The target was the DUF4878 domain-containing protein of Paenibacillus montaniterrae.

Target sequence: MGLALLKMRHSMHRKPREGKLDWDNIEAAGVEDELVETIISLFKTVEANDYEAHSAFMYDPSTADLSLIGPYILAVTKLEADQSRLSAVIDEYSLSEISTDVEIVKITMLTSSTDGESSSSFDFVFIKTDGQWKLYKIQ

Starting binder sequence: SEDDELDALVRKLAPLLYAIRRARRDPNFDYRPYLGDDGGDDDDDDDGDDGAEKRRRRAIHRLTMKIAMRLATLSPKQREIVMRRLMRRLRRLQ

A model of the two together, with the target as the first chain:
């Protein structure tokens, strides 16, 4: 791991989560039930720090890495489907060549910061392969 | 190609890393443009100098999380390539 990554990890070593993620207040908008269930299961593997289970949700299992972000996630609070960029993302990654089902979900989380909690949103690109939703990229 | 995808990611991440480095060194640096639309800025009610410092540290944290999340779906080799290229690009901007 290079010097820049070590410096980033140092700035992230603030206050790891104690205990479980907060699951009580997830709001979902426009995301089909099967994908909502997949996202919850994915974050349960983050909560458990279970690398092997986590890698099964990745389109490319070699990209599984819980150490960069997992300890600092306090809650998942919102899941929103994003239809507006779907066509552009499919083209950018040539996803029609590997899947017929692509969804972008904006996932909002609370994360641990120096002086409490911080809310942030990230675009998760999911593709369906062999009948299962897999995480392809986070944008 | 894979190399083209990594280069595109470097171009997207470089401004974020630049903003982190500037915000750490300059209390007056305007980090708001780099946070984008997912800012979550409506709960910062702290007054005075301590409030501004807390907001700056939270912004640095949020920018760091944006980079970390994008790296979390890359292989270890890809992450090393991206970080190396980011650092090279940022040295040229200083």
């Amino acid at each position: 791991m290079g010097l820049a990554l070590l410096k980033m990890r140092h700035s992230m070593h603030r206050k790891p989560r104690e205990g479980k993620l907060d699951w009580d207040n997830i709001e979902a908008a426009g995301v089909e039930d099967e994908l909502v269930e997949t996202i919850i299961s994915l974050f349960k593997t983050v909560e458990a720090n279970d690398y092997e289970a986590h890698s099964a949700f990745m389109y490319d299992p070699s990209t599984a890495d819980l150490s960069l972000i997992g300890p600092y996630i306090l809650a998942v609070t919102k899941l929103e489907a994003d239809q507006s960029r779907l066509s552009a993302v499919i083209d950018e990654y040539s996803l029609s060549e590997i899947s017929t089902d692509v969804e972008i979900v904006k996932i909002t989380m609370l994360t641990s910061s120096t002086d409490g909690e911080s809310s942030s949103s990230f675009d998760f690109v999911f593709i369906k392969t062999d009948g299962q939703w897999k995480l392809y990229k986070i944008q | 190609s894979e190399d083209d995808e990594l280069d595109a990611l470097v171009r997207k991440l470089a401004p974020l890393l630049y903003a982190i480095r500037r915000a750490r060194r300059d209390p007056n640096f305007d980090y708001r443009p780099y946070l984008g639309d997912d800012g979550g800025d409506d709960d910062d009610d702290d007054d005075g100098d301590d409030g501004a410092e807390k907001r700056r540290r939270r912004a640095i944290h949020r920018l760091t999380m944006k980079i970390a999340m994008r790296l979390a779906t890359l292989s270890p080799k890809q992450r090393e390539i991206v970080m190396r290229r980011l650092m090279r690009r940022l040295r040229r901007l200083q």

All structures and effects on binding described here were computed, not measured in a laboratory.

The first step, R62M in the binder's third helix, made no appreciable difference to predicted binding. The arginine had only grazed target S118, S119 and S120, and the methionine settled against S118. The positive charge appeared dispensable, and the starting design remained the parent, the sequence on which the next mutation was made.

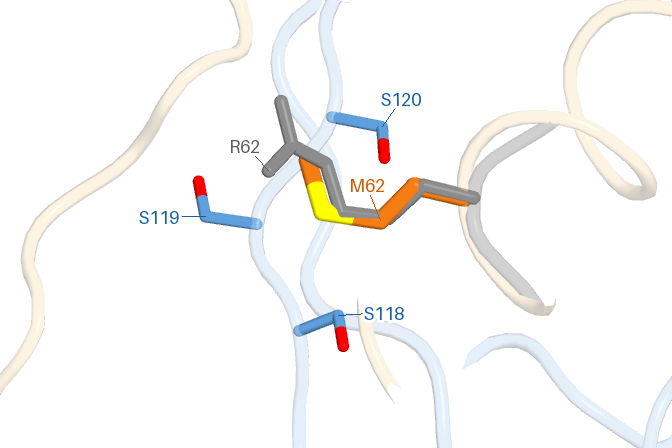
R62M beside target S118, S119 and S120, with the old side chain gray, the new one orange and target residues blue. These views use one predicted model apiece and draw its polar contacts as dashes; the description keeps to bonds found in a majority of the models.

With R70W introduced in the same helix, the computed affinity fell sharply. The arginine had hydrogen-bonded to the backbone of target I138 and rested against Q139, at the target's C-terminus. The variant could not be placed on the target with confidence. A rigid indole may have been too bulky here, and the mutation was dropped.

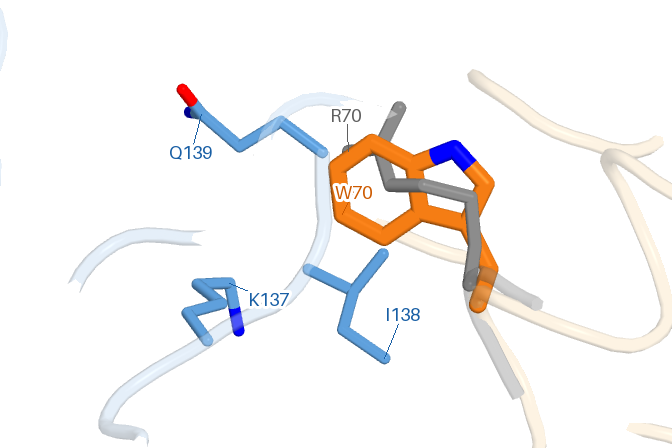
R70W with target K137, I138 and Q139.

The pair E5Q and R70Q was predicted to leave the binder far better able to bind. In the first helix, Q5 kept the glutamate's contact with target Y93. Q70 stayed against target Q139 but gave up the backbone hydrogen bond to I138, which was evidently not essential. Elsewhere, binder H61 gained a hydrogen bond to the backbone of target H13, and binder H61 and M65 both reached target R14. Each mutation replaced a charge with a neutral amide, but their contributions could not be separated. The variant became the parent.

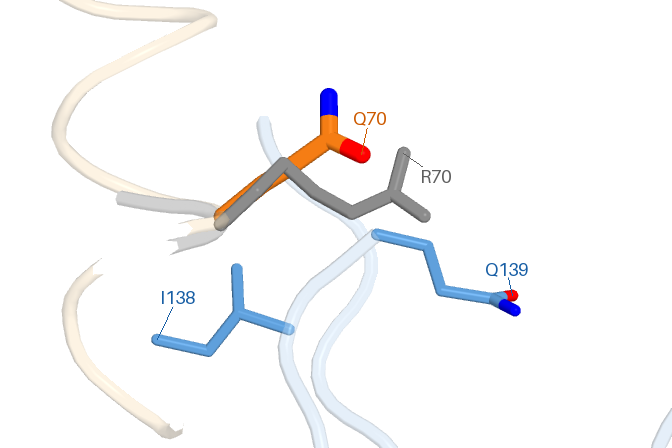
R70Q with target I138 and Q139.

The M69N variant lost much of its predicted affinity. In the middle of the third helix, the methionine had lain against a hydrophobic patch made of target I69, M109, F122 and I138. No reliable bound arrangement emerged for the variant, which was discarded. A short, polar asparagine would be expected to cover such a patch poorly and find few partners for its amide.

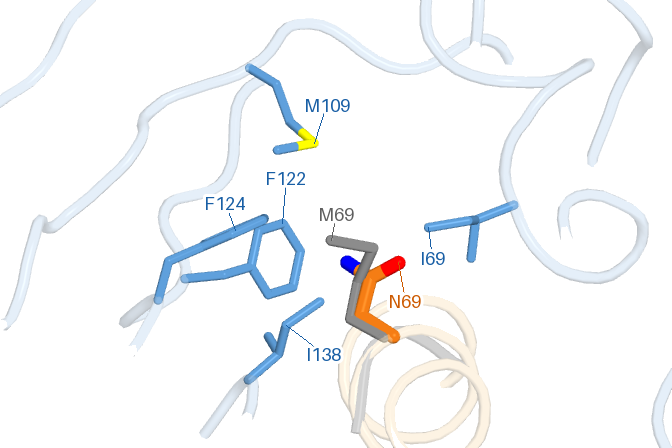
M69N, laid onto the parent's pose, with target I69, M109, F122, F124 and I138.

K12R, in the first helix, counted as a winner for predicted binding. The lysine had merely brushed target Q139, whereas the arginine formed a salt bridge with target E92. Since the charge was unchanged, the gain probably came from the longer reach and broader hydrogen-bonding head of arginine. The mutation was carried forward.

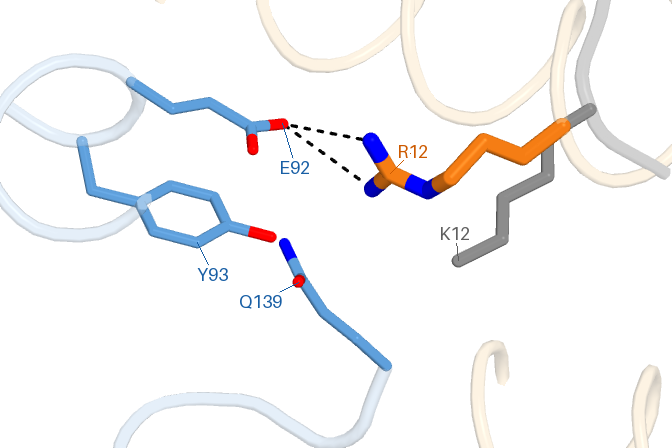
K12R with target E92, Y93 and Q139.

Together, S1N and A72F made modelled binding much weaker. Binder position 1 had no lasting target contact in either form. In the third helix, A72 had touched target I69, and the phenylalanine extended to H54 and I138 as well. Farther back along that helix, however, binder R58 lost its hydrogen bond to the backbone of target D115, and binder I60 and H61 lost contacts with target H13. The ring may have shifted the helix, although it was not tested alone. Neither mutation was kept.

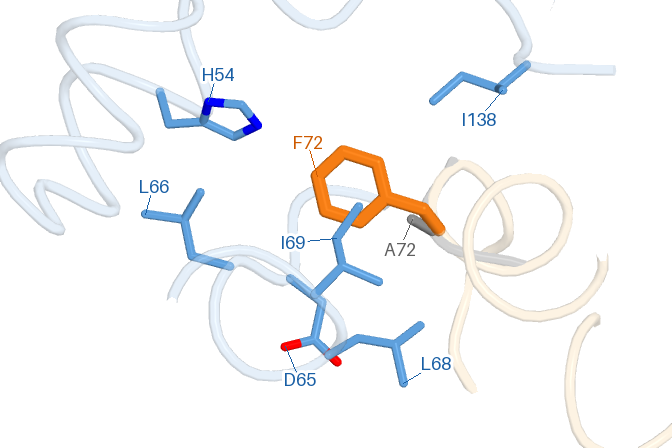
A72F with target H54, D65, L68, I69 and I138.

With M65W and I67W introduced in the third helix, the predicted affinity dropped steeply. W65 retained the methionine's contacts with target I69, Y72, T111 and F122, exchanging R14 for M12 and I73. W67 met target M8, as the isoleucine had. The binder's links to target H13 and the D115 backbone again disappeared. One or both rings may have been too large for the helix to sit as before, and the parent stood.

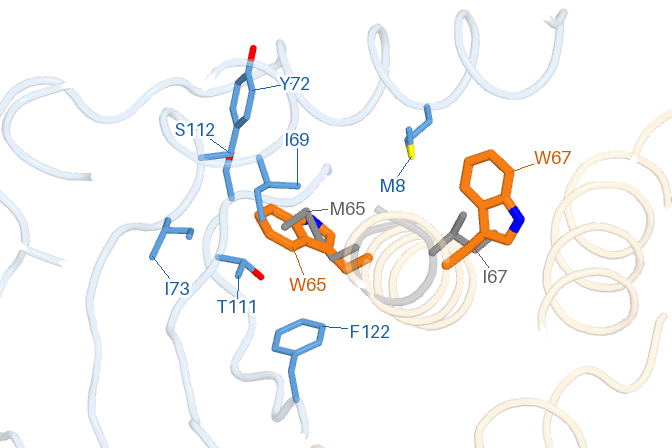
M65W and I67W with target M8, I69, Y72, I73, T111 and F122.

The R62Q and R84K variant was predicted to bind about as well as the parent. Q62 turned a glancing contact into a closer one with target S118 and a hydrogen bond to the S119 backbone. In the fourth helix, K84 lost the arginine's contact with target M1. Binder hydrogen bonds to the backbones of target S112 and S121 appeared, while those to H13 and D115 vanished, so those particular bonds seemed replaceable. The pair was not adopted.

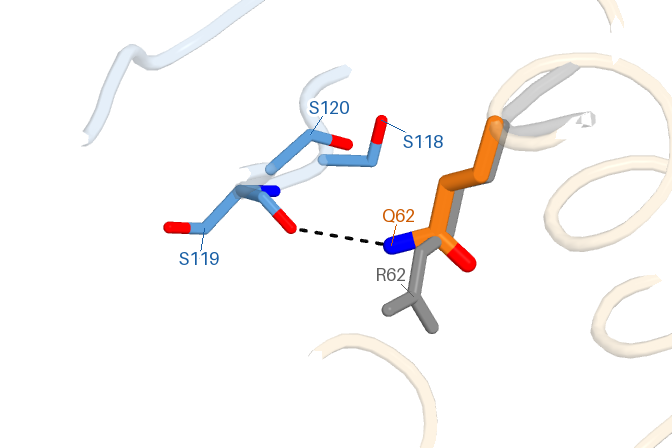
R62Q with target S118, S119 and S120.

The combination of I67D and M83Y was a heavy loser in the predictions. Binder I67 had lain against target M8, and M83, in the fourth helix, against A4 and M8. The aspartate instead hydrogen-bonded to target H10, while the tyrosine met G2, L3 and L6 and bonded to the G2 backbone. Binder T64 also lost target M12. The new contacts apparently did not repay the loss of nonpolar contact along the target's N-terminal helix, and both mutations were rejected.

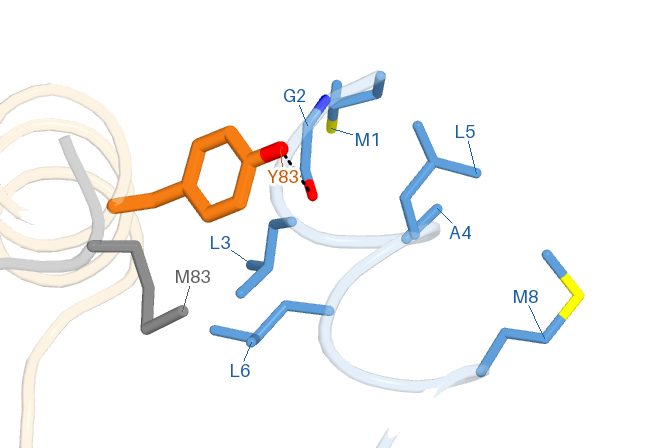
M83Y with target G2, L3, A4, L6 and M8.

M69L made predicted binding far weaker. The leucine still touched target I69, F122 and I138, but not I73 or M109, both of which the methionine reached in this parent. Binder contacts with target H13 and R14 were lost too. Hydrophobicity alone was therefore insufficient, and the long, unbranched shape of methionine probably mattered. M69 was retained.

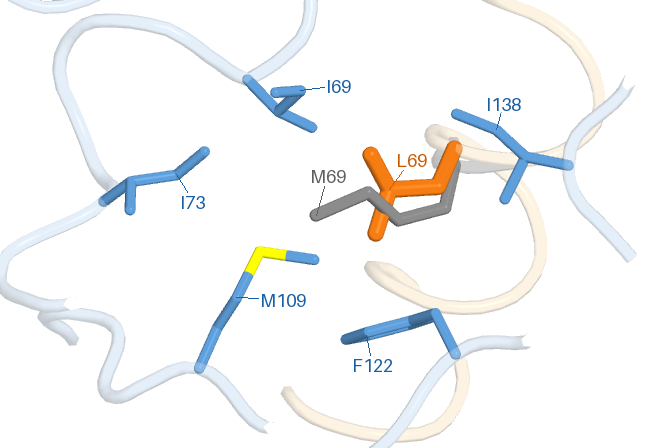
M69L with target I69, I73, M109, F122 and I138.

With A72S and L74Q introduced, the computed affinity rose. S72 remained small and kept the alanine's contact with target I69. In the loop after the third helix, L74 had scarcely reached target T63 and K137, whereas the glutamine lay against K137 and hydrogen-bonded to it. Binder T73 added a backbone hydrogen bond to the same lysine, and binder R62 bonded to the backbone of target S119. An amide suits a lysine neighbor, but the credit belonged to the pair, and this variant became the parent.

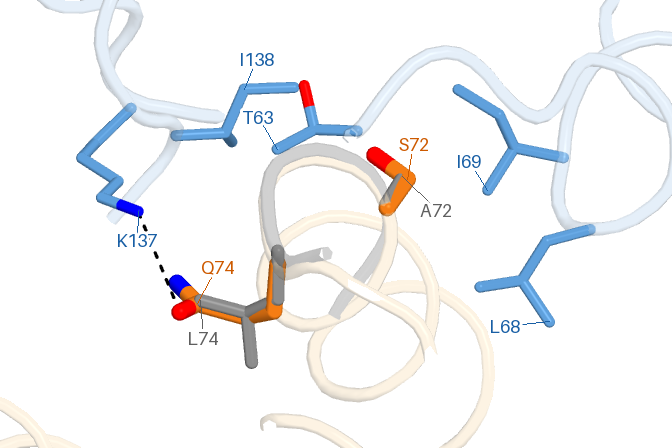
A72S and L74Q with target T63, L68, I69, K137 and I138.

The I20L and Q70I variant was predicted to be less able to bind. In the first helix, L20 lost the isoleucine's contact with target M12. I70 still met target Q139, but binder M65 lost target F122 and binder M69 lost target I73. A β-branched, nonpolar residue at position 70 may have disturbed the neighboring fit, though I20L could also have contributed. The parent was unchanged.

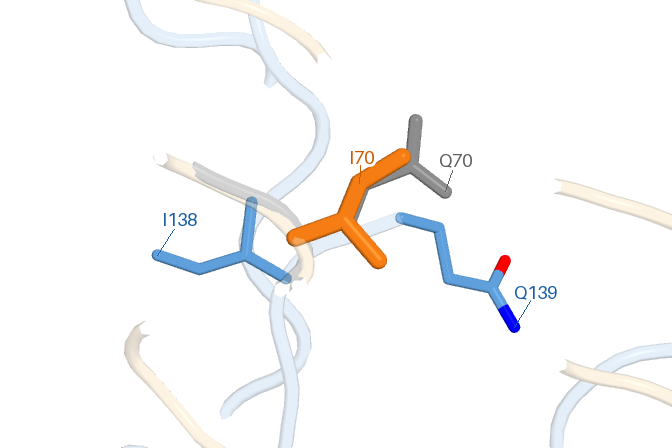
Q70I with target I138 and Q139.

The A8H and M69W variant suffered a large loss of modelled affinity. H8, in the first helix, came against target E92, which the alanine had hardly reached. W69 kept all the methionine's partners and added target F43 and F124, yet binder M65 lost target Y72 and binder S72 lost target I69. The indole may have filled the patch at its neighbors' expense, though the histidine's share was unknown. Both mutations were set aside.

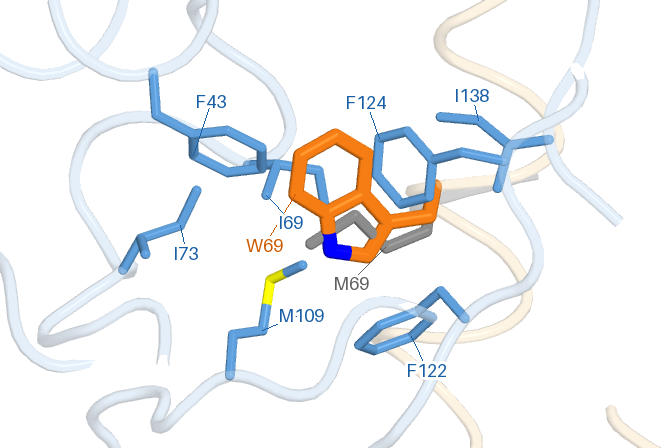
M69W with target F43, I69, I73, M109, F122, F124 and I138.

R24S with Q74H was neutral for predicted binding. In the first helix, the serine gave up the arginine's hydrogen bond to the backbone of target S11 and its contact with M12. H74 stayed against target K137 without the glutamine's hydrogen bond. Unless the two mutations offset each other, neither bond was worth much on its own. The parent was kept.

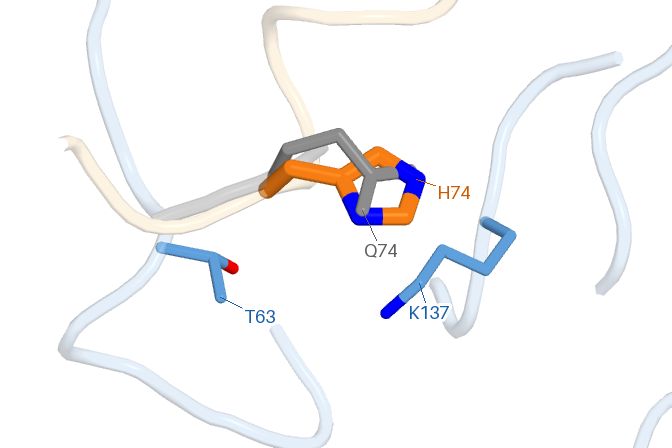
Q74H with target T63 and K137.

T73D and E80K made computed binding much weaker. At the end of the third helix, T73 had touched target L135, K137 and I138. The aspartate kept a hydrogen bond to the I138 backbone but lost L135 and the backbone bond to K137. K80, in the fourth helix, lost the glutamate's contact with target M1, and binder K54 and R58 lost contacts with target D115. A carboxylate beside nonpolar side chains was a plausible cause, though not an isolated one. The pair was discarded.

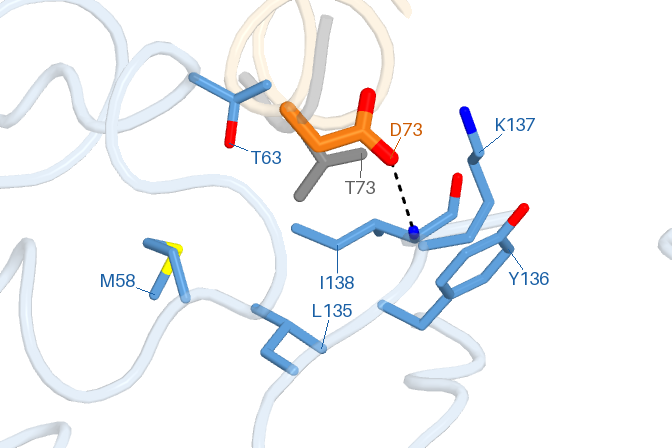
T73D with target M58, L135, K137 and I138.

With R62K and R79I introduced, the predicted affinity held steady. K62 still touched target S118 but lacked the arginine's hydrogen bonds to S119 and S120. In the fourth helix, I79 gave up a salt bridge with target D65 and only skimmed L5 and L68. A new salt bridge between binder D37 and target K106 may have compensated, or the lost bonds may have contributed little. Neither mutation was carried forward.

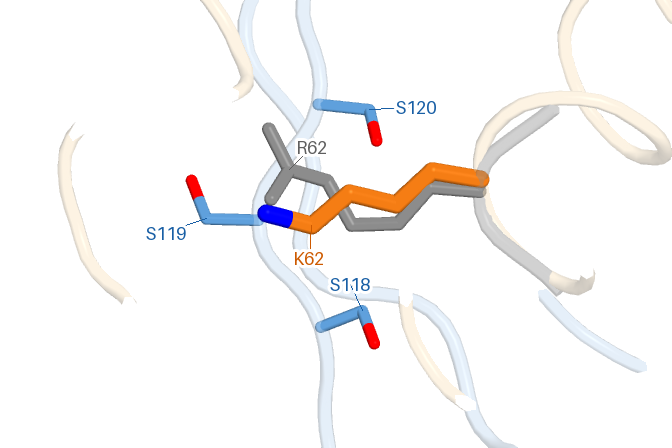
R62K with target S118, S119 and S120.

The Q74K variant was expected to bind less well than the parent. The lysine left target K137 and retained only a faint contact with T63. Binder T73 lost its backbone hydrogen bond to target K137, and binder R12 now lay close to that same positive charge. Since histidine had been tolerated at position 74, repulsion was a likelier explanation than the loss of the glutamine's hydrogen bond alone. Q74 stayed.

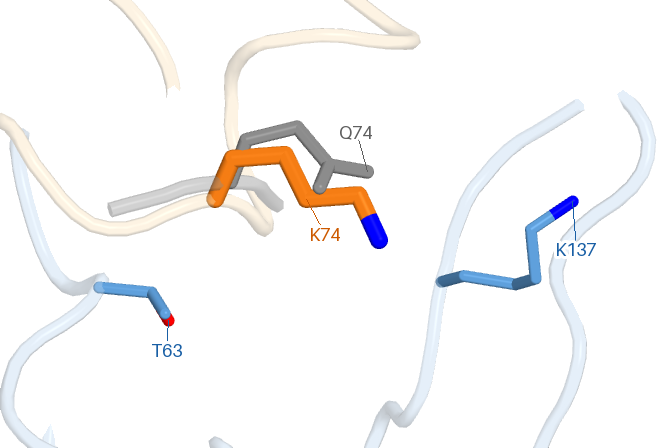
Q74K with target T63 and K137.

The R57I and R79A variant kept its predicted affinity. In the third helix, I57 traded a salt bridge with target D115 for contact with H13. A79 lost the salt bridge with target D65 and gained no lasting partner. Both ion pairs seemed expendable, perhaps because water competes well for charges at the rim of an interface. The parent stood.

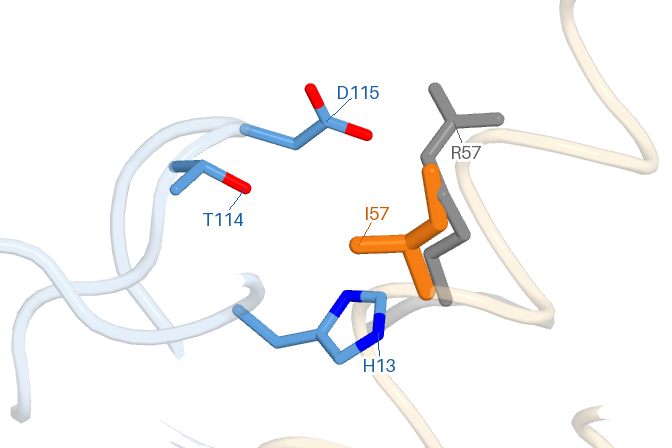
R57I with target H13, T114 and D115.

H61R with L71I, both in the third helix, was a loser for predicted binding. The histidine had touched target R14 and S113 and hydrogen-bonded to T111. The arginine gave up R14 and T111, bonding instead to S113 and forming a salt bridge with D115, while binder K54 and R58 lost contacts with that aspartate. Position 71 made only marginal contact in either form. R61 may simply have displaced existing partners of D115, although L71I could not be excluded as a cause. The pair was rejected.

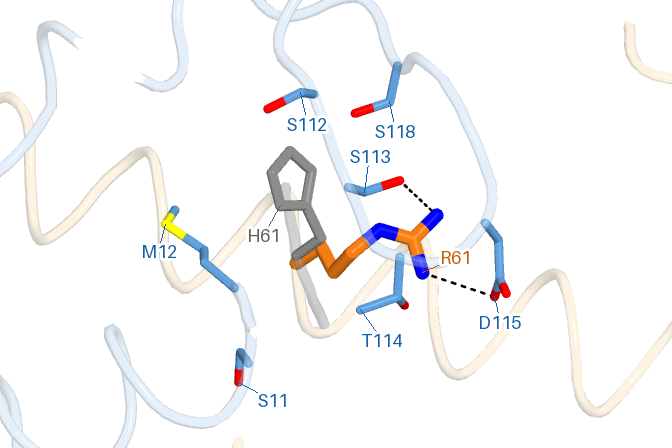
H61R with target S112, S113, T114 and D115.

The best design overall was the parent established by A72S and L74Q, which also carried E5Q, K12R and R70Q. It was predicted to bind far better than the starting design, with a confidently modelled interface.

Final binder sequence: SEDDQLDALVRRLAPLLYAIRRARRDPNFDYRPYLGDDGGDDDDDDDGDDGAEKRRRRAIHRLTMKIAMQLSTQSPKQREIVMRRLMRRLRRLQ

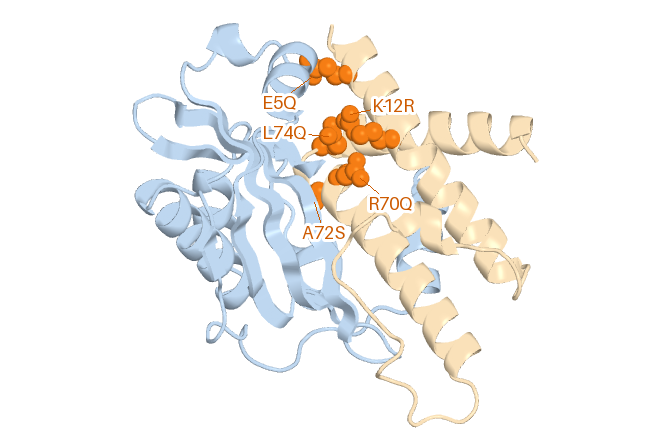
The final complex, with the target pale blue, the binder pale orange and side chains that differ from the start as orange spheres.

The predictions favored a binder whose third helix fitted closely against the target's hydrophobic patch of I69, I73, M109, F122 and I138. Methionine at binder position 69 was the clearest requirement, since asparagine and leucine each failed alone and tryptophan failed in a pair. Around it, the favored design held a flexible M65, a nonpolar I67 against target M8, a small residue at 72, T73 against target L135 to I138, and H61 bonded to target T111, though these preferences rested on paired mutations.

Near the target's C-terminus, the predictions favored neutral polar side chains at binder positions 70 and 74, with glutamine at both and histidine tolerated at 74. Arginine at binder position 12, paired with target E92, gave the only gain traced to a single mutation. Binder positions 24, 57, 62, 79 and 84 accepted substitutions with little predicted effect. The features to avoid were large aromatic rings at 65, 67, 69, 70 or 72, acidic residues at 67 or 73, and a positive charge at 74 beside target K137.